The target was an Hsp20/alpha crystallin family protein from an Anaerolineae bacterium.

Target sequence: MSDRLLYSQIRYDRMQVLQQHFATMEGARFRPPTDVYETEDAVVVIIEVAGLQEDQFEISLSEADRVLTVVGRRQSHGADAGRVTFHQLEIPYGVFAVDVPVPWPLQDAQHSTAAYNDGFLVITLPKAQPRHVPVRVVGEQASG

Starting minibinder sequence: LYFLKYFKKLGNLPSEIFMKNKDGEFVLIPLHIKRIKESDDDDDDDDEYLVTYILDGKEKSVII

Predicted complex (target, then binder):
Amino acid sequence: MSDRLLYSQIRYDRMQVLQQHFATMEGARFRPPTDVYETEDAVVVIIEVAGLQEDQFEISLSEADRVLTVVGRRQSHGADAGRVTFHQLEIPYGVFAVDVPVPWPLQDAQHSTAAYNDGFLVITLPKAQPRHVPVRVVGEQASG
Amino acid sequence: LYFLKYFKKLGNLPSEIFMKNKDGEFVLIPLHIKRIKESDDDDDDDDEYLVTYILDGKEKSVII
Repeated sequence: MSDRLLYSQIRYDRMQVLQQHFATMEGARFRPPTDVYETEDAVVVIIEVAGLQEDQFEISLSEADRVLTVVGRRQSHGADAGRVTFHQLEIPYGVFAVDVPVPWPLQDAQHSTAAYNDGFLVITLPKAQPRHVPVRVVGEQASG
Repeated sequence: LYFLKYFKKLGNLPSEIFMKNKDGEFVLIPLHIKRIKESDDDDDDDDEYLVTYILDGKEKSVII
């Protein structure tokens, strides 16, 4: 019954499948750290992925699958610095992908926002309000 | 729209994409997607789609 438990389970399963698929077909190298939280009025997705130009990623939504997807490519540093000896390499580069399940009913697209600043991509998806019983002209619905 | 070809290979084209408007803001834009060429073989990569959308009050389209 907990939406947080179900959400975590769906995300884990889908993330494993998507990462495997991207690595096989497109050479995806990493999944950036991602937070997802819910306010009363919106779902907020925050992705930490520094070093992008705004044409190096794409944010898309599939209403059929109820999934928000971010795909992009991060170019490596210092590739043409001449003769180089690496002593530690931990920062991932290349194609990245994040699938975020968004099972909530969402408001029309025109109210959704995204912004990329300081290496953080912040995506806000306002939730649709649940409709109460329609035709509420007279207190037809039993109170109590 | 560069990454739309990746979604085509996954078999699940998106319904909406964030695009930058004339003011430099990301806005979520609904896509109208119509298949215009069917592949008869097992390789769905030969399918072609017409993607139509409205950005800044102007209708735009691209074939993927």

Nothing was measured in a lab: every structure and outcome here was a computed prediction.

## Step 1: L1K

L1K changed the binder's first residue, whose backbone hydrogen-bonded to target E58. The predicted interface was far less stable than that of the starting design, which was kept. The variant could not be placed reliably on the target. Lysine could have made the same backbone bond, so the contacts left the loss unexplained.

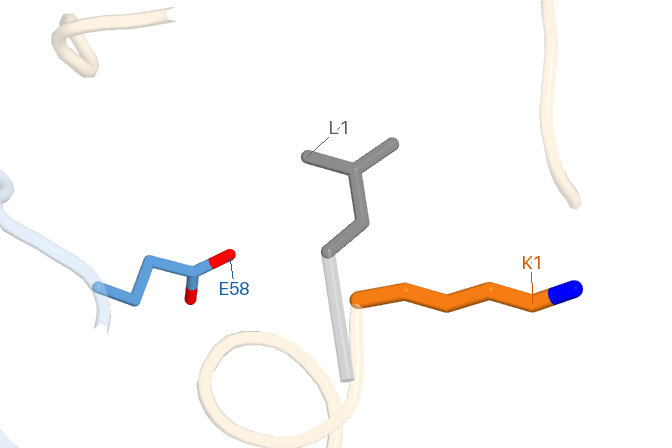
L1K laid onto the earlier design's pose near target E58, with the old side chain gray, the new one orange and the target blue. Here and below, any dashes link polar atoms that lie close in one sampled model; the description keeps to bonds found in a majority of the models.

## Step 2: Y6S+F18Y

Binder Y6, in the first helix, rested against target E26. Binder F18, in the first strand, paired its backbone with target I59 and nestled among target I59, S112, T113, A114, I123 and L125. As long as Y6S+F18Y was included, the binder was expected to fall far short of the starting design, and both substitutions were dropped.

No dependable complex emerged. Burying a hydroxyl in a largely nonpolar pocket may have been costly, but losing the ring at position 6 could also have been responsible.

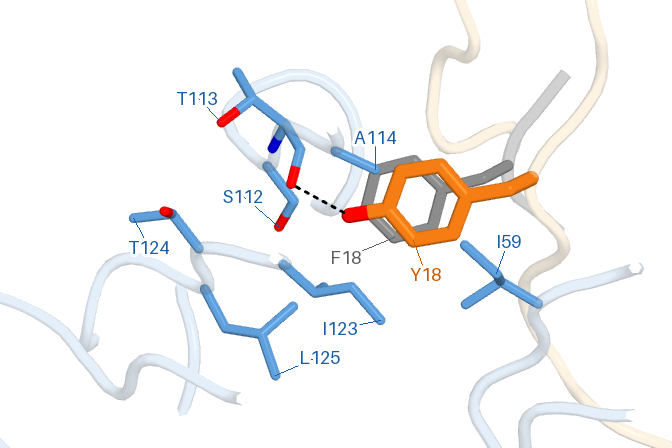
F18Y among target I59, S112, A114, I123 and L125.

## Step 3: F3T+I17S

Binder F3, in the first helix, lay against target E58, V71 and G72, while binder I17, in the first strand, touched target E58 and S60. Relative to the starting design, predicted binding deteriorated sharply with F3T+I17S, and the pair was discarded. The variant's position on the target was uncertain. Both substitutions traded nonpolar bulk for a small polar group, probably costing buried surface, though their effects could not be separated.

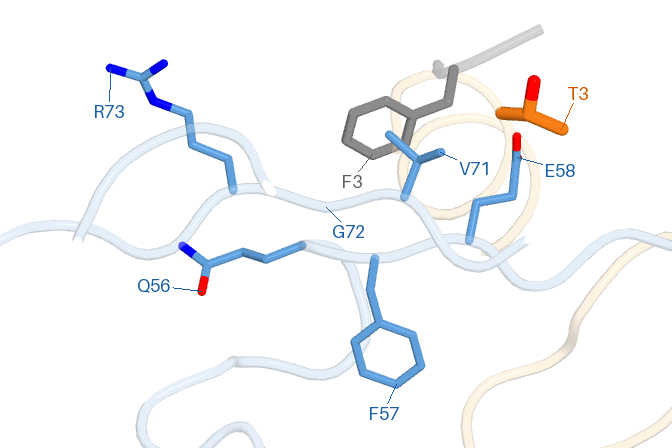
F3T laid onto the earlier design's pose, with target E58, V71 and G72.

## Step 4: E16H

Binder E16, in the first strand, touched target L61 and paired with its backbone, but sat close to the like charge of target E63. Built from the starting design, the E16H variant was predicted to be the stronger binder and became the best design so far.

Histidine kept both interactions with target L61 and also leaned on E63. Relief of charge repulsion was the likely benefit, apparently outweighing the lost contacts of binder N12 with target D65 and binder P30 with target A109.

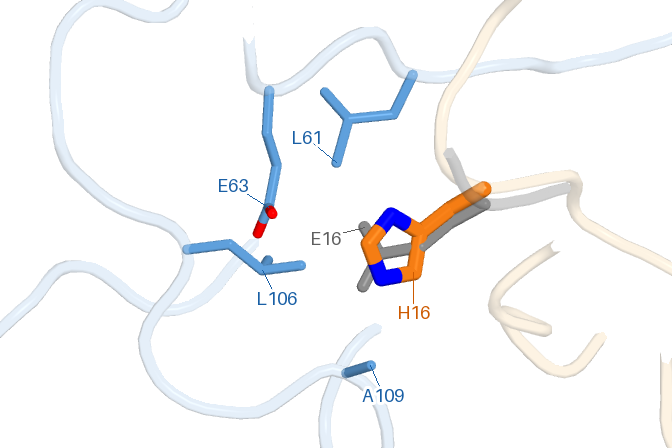
E16H beside target L61, E63, L106 and A109.

## Step 5: L28F

Binder L28, in the second strand, sat against target A109 and S112. Carrying L28F, the binder was predicted to engage the target much less readily than the best design so far, so leucine stayed. No trustworthy bound arrangement was found. A rigid aromatic ring may have been too large for the space that leucine filled.

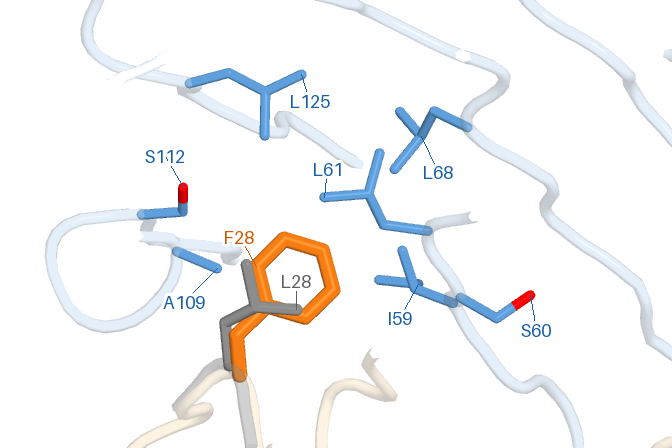
L28F with target L61, A109, S112 and L125.

## Step 6: H16R

Binder H16 paired with the backbone of target L61 and touched both L61 and E63. On this prediction, H16R made binding weaker than in the best design so far, and histidine was retained.

Arginine preserved those contacts, reached target A109 and formed a salt bridge with target E63, while binder N12 regained its hydrogen bond to target D65. These gains did not explain the decline, though ordering and desolvating a long charged side chain may have cost more than the bridge returned.

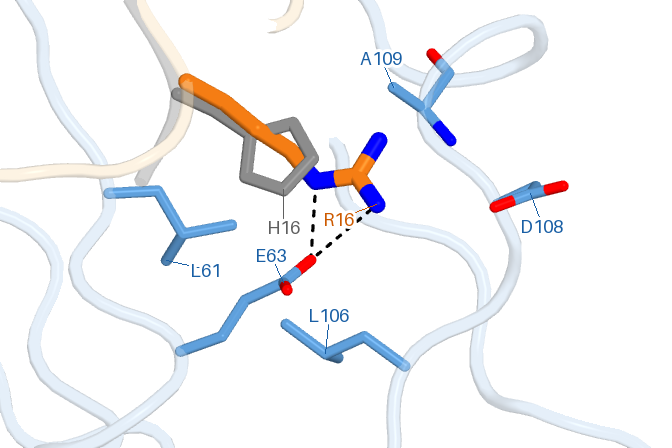
H16R near target L61, E63, D108 and A109.

## Step 7: K20M

Binder K20, in the first strand, lay along target E54 and formed a salt bridge with it. After K20M, the modelled interface was plausibly about as stable as that of the best design so far, which kept its lysine. Methionine still touched target E54 without the charge pairing, suggesting that the salt bridge contributed little overall.

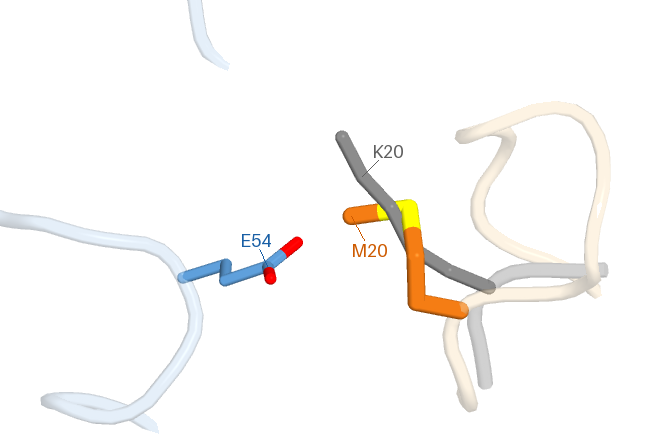
K20M beside target E54.

## Step 8: F26E

Binder F26, in the second strand, rested on target F57 and A114. With F26E included, the binder was expected to underperform the best design so far by a wide margin, and the substitution was dropped. The complex was too uncertain to read contacts from. Replacing an aromatic ring with a carboxylate probably uncovered a nonpolar patch, and may have introduced repulsion from nearby target E54.

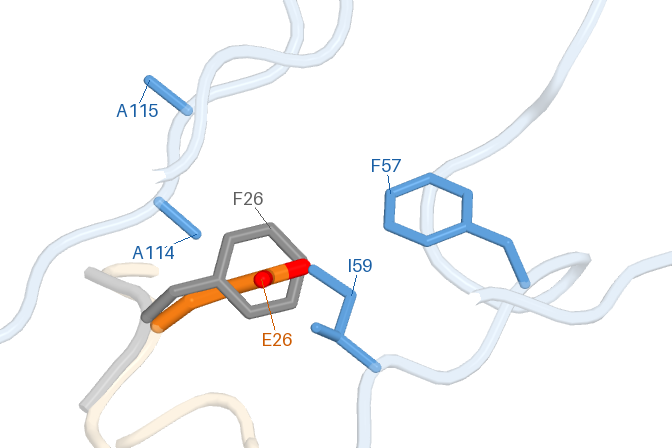
F26E laid onto the earlier design's pose, with target F57, I59 and A114.

## Step 9: Y2V

Binder Y2, in the opening loop, only grazed target E58. Relative to the best design so far, predicted binding persisted essentially unchanged with Y2V, and tyrosine was kept. Valine made the same marginal contact, which suggested that this side chain did little in that design.

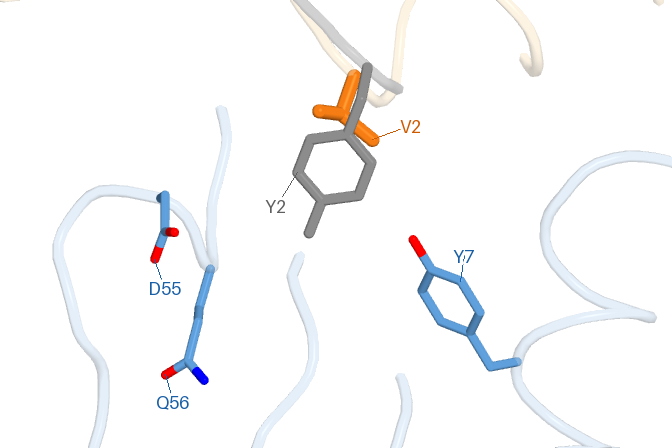
Y2V with target Y7, D55 and Q56.

## Step 10: N12R

Binder N12, in the loop between the first helix and strand, made only faint contact with target D65. The N12R variant, built from the best design so far, was the stronger binder in the prediction and was carried forward with E16H.

Arginine merely brushed target V67, so direct contacts did not account for the gain. A long, positively charged side chain may have suited the acidic surroundings.

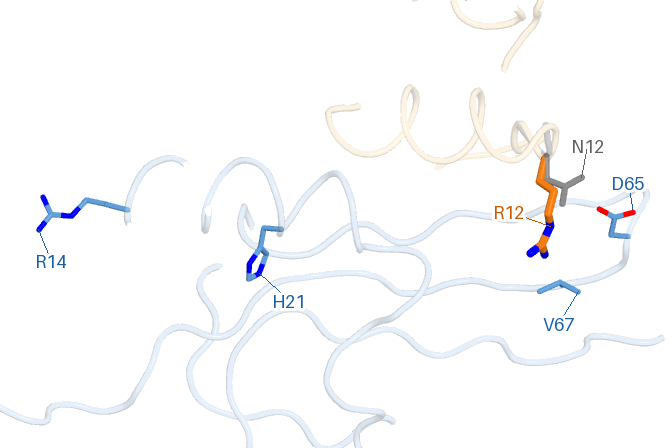
N12R among target R14, H21, D65 and V67.

## Step 11: F3Y+S15D

Binder F3 lay on target E58, V71 and G72. Binder S15, opening the first strand, paired with target L61 and hydrogen-bonded to the target backbone at L61 and E63. With F3Y+S15D, the binder was predicted to bind more readily than the best design so far, and both substitutions joined E16H and N12R.

Tyrosine kept the ring's contacts and added target F22. Aspartate kept the strand pairing, touched target S62 and E63, and hydrogen-bonded to the backbone of target E63 and A64. Elsewhere, binder Y2 gained hydrogen bonds to target E26 and E58, binder L10 met target H21, and binder I17 lost touch with target E58. Broader helix packing or a better grip on the target loop could have explained the gain, but neither substitution was tested alone.

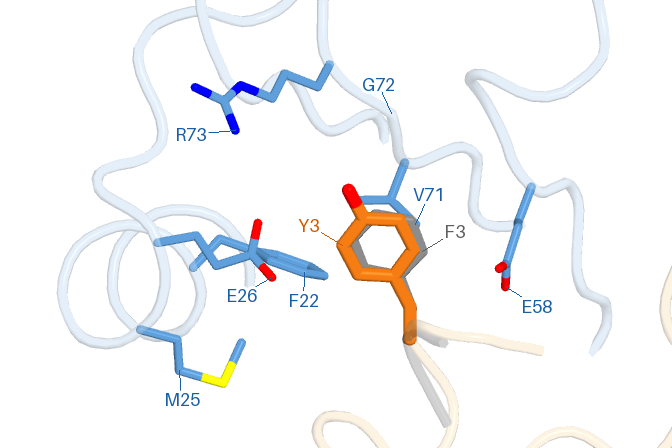
F3Y with target F22, E58, V71 and G72.

## Step 12: P14I

Binder P14, just before the first strand, rested on target S60. On this prediction, P14I made binding far weaker than in the best design so far, so proline remained.

Isoleucine still touched target S60, but the binder shifted. Binder Y2 and L10 lost their respective links to target E26 and H21, while binder Y3 gained a backbone hydrogen bond to target E58 and binder F7 reached target V71. Proline's rigidity had probably helped position the helix relative to the strand.

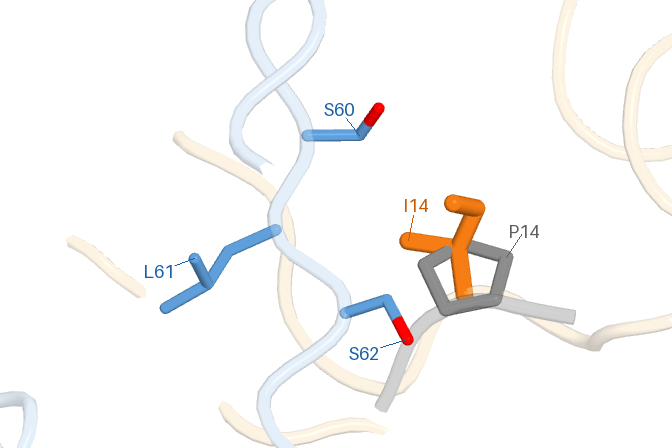
P14I beside target S60, L61 and S62.

## Step 13: F26D

In the best design so far, binder F26 touched target E54, F57 and A114. The computed interface after F26D was plausibly less stable, and phenylalanine stayed.

Aspartate reached only target A114. Binder F18 also lost contact with target L125, and binder Y2 lost its hydrogen bond to target E26. Like glutamate, aspartate seemed a poor replacement for a ring on this mostly nonpolar patch.

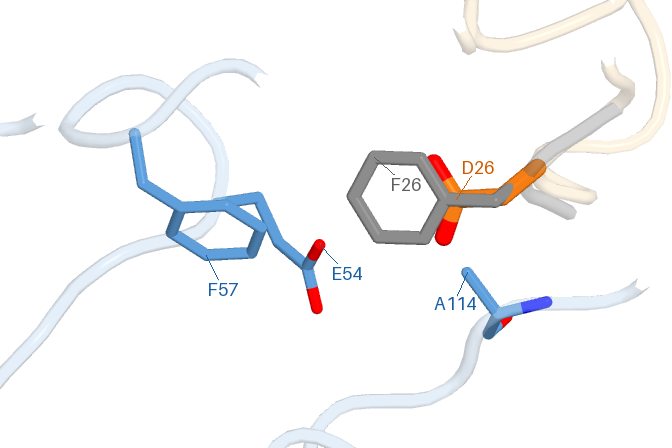
F26D with target E54, F57 and A114.

## Step 14: I17Y

Binder I17 touched only target S60 at this stage. As long as I17Y was included, the binder was expected to track the best design so far closely, and the substitution was not adopted.

Tyrosine kept that contact and both touched and hydrogen-bonded to target E58. Binder Y3 gained a backbone bond to target E58, while binder Y2 lost its bond to target E26. These changes may have offset one another, or the new bonds may simply have replaced bonds to water.

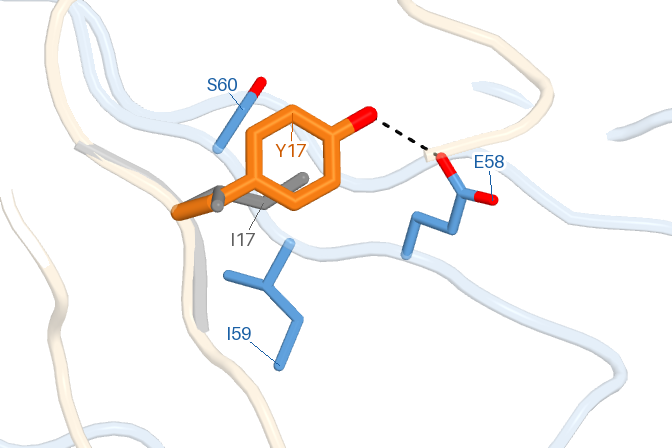
I17Y alongside target E58, I59 and S60.

## Step 15: R12N+L28Y

In the best design so far, binder R12 formed a salt bridge with target D99, and binder L28 sat on target A109 and S112. Relative to that design, predicted binding deteriorated greatly with R12N+L28Y, and neither substitution was kept.

The variant had no reliable placement. Asparagine removed the charge needed for the bridge, and tyrosine may have crowded position 28, as suspected for phenylalanine. Either could have contributed.

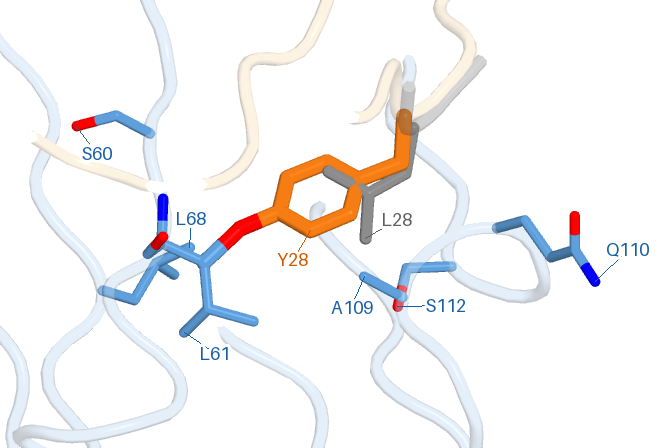
L28Y among target L61, A109, Q110 and S112.

## Step 16: P14M+F26G

Binder P14 contacted target S60, and binder F26 covered target E54, F57 and A114. Built from the best design so far, the P14M+F26G variant was predicted to be a much weaker binder and was set aside.

Methionine still touched target S60, whereas glycine offered only a backbone hydrogen bond with target A114. Binder F7 reached target M25 and the backbone of binder L13 bonded to target S62, but binder L10 left target H21. Lost loop rigidity and lost aromatic packing were both plausible causes.

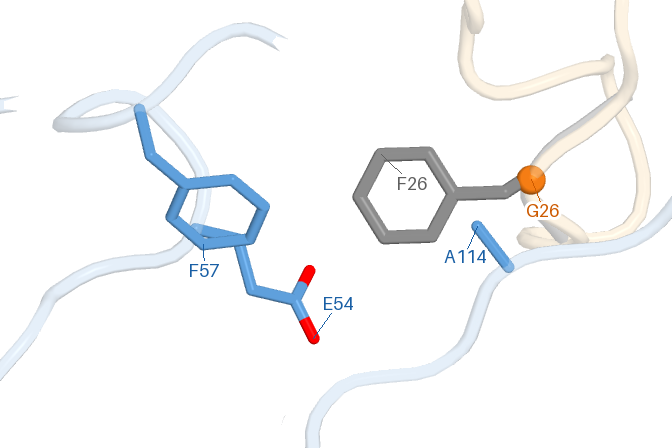
F26G near target E54, F57 and A114.

## Step 17: R12K

R12K kept the positive charge of binder R12, the salt-bridge partner of target D99. With this substitution, the binder was predicted to bind less readily than the best design so far, and arginine was retained. Lysine lost the bridge and only skimmed target D65. Charge alone seemed insufficient, with arginine's longer reach and broad guanidinium group the likely difference.

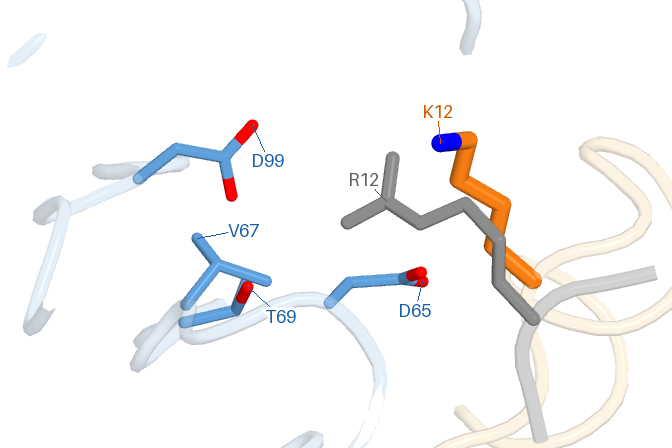
R12K with target D65, V67, T69 and D99.

## Step 18: L1F+D15E

The backbone of binder L1 bonded to target E58. Binder D15 paired with target L61, touched target S62 and E63, and bonded to the backbone of target E63 and A64. On this prediction, L1F+D15E made binding far weaker than in the best design so far, and both were dropped.

Phenylalanine kept the backbone bond. Glutamate lost the bond to target A64 and the packing against E63, but kept the rest. Binder Y2 lost its bonds to target E26 and E58, and binder L10 lost target H21. The longer acid may have fitted the target loop poorly, or the new ring may have disturbed the binder's N-terminus.

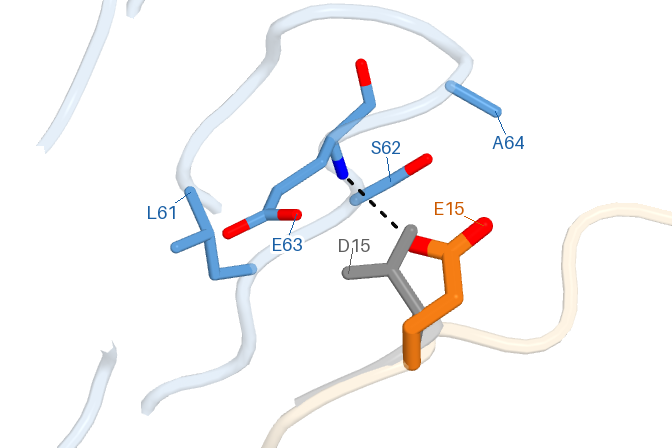
D15E beside target L61, S62, E63 and A64.

## The final design

The best design overall came from step 11 and carried F3Y+N12R+S15D+E16H. It was predicted to bind far better than the starting design, with a confidently modelled interface.

Final sequence: LYYLKYFKKLGRLPDHIFMKNKDGEFVLIPLHIKRIKESDDDDDDDDEYLVTYILDGKEKSVII

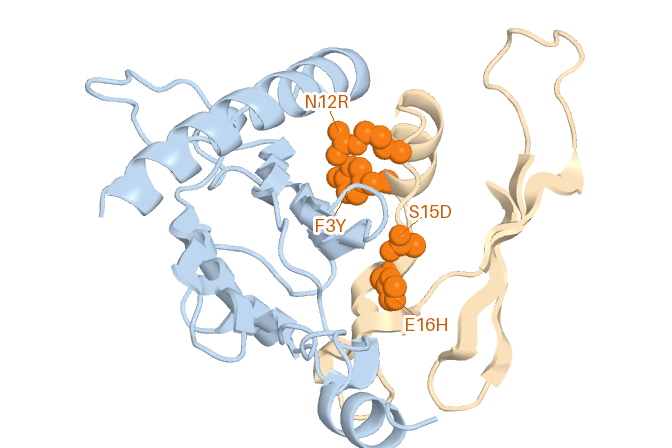
The whole final complex, with the target pale blue, the binder pale orange and the side chains that differ from the start as orange spheres.

## What the predictions favored

The predictions favored a binder strand paired with the backbone of target I59 and L61 through binder positions 15, 16 and 18, supported by nonpolar side chains. Binder F18 filled the pocket around target I59, I123 and L125, binder F26 covered target F57 and A114, and binder L28 fitted against target A109 and S112. Acids at binder position 26 and aromatic bulk at 28 were disfavored.

Near the target's acidic residues, shape appeared to matter alongside charge. On the binder, histidine was preferred to glutamate or arginine at 16, and arginine to asparagine or lysine at 12. Aspartate at 15 and tyrosine at 3 were favored as a pair. The predictions also supported keeping proline at 14 and avoiding lysine at 1.

Binder positions 2, 17 and 20 each tolerated a single replacement without gain. Extra salt bridges or hydrogen bonds did not by themselves ensure better predicted binding, and the favored designs all preserved the strand pairing, the proline in the loop and the nonpolar anchors.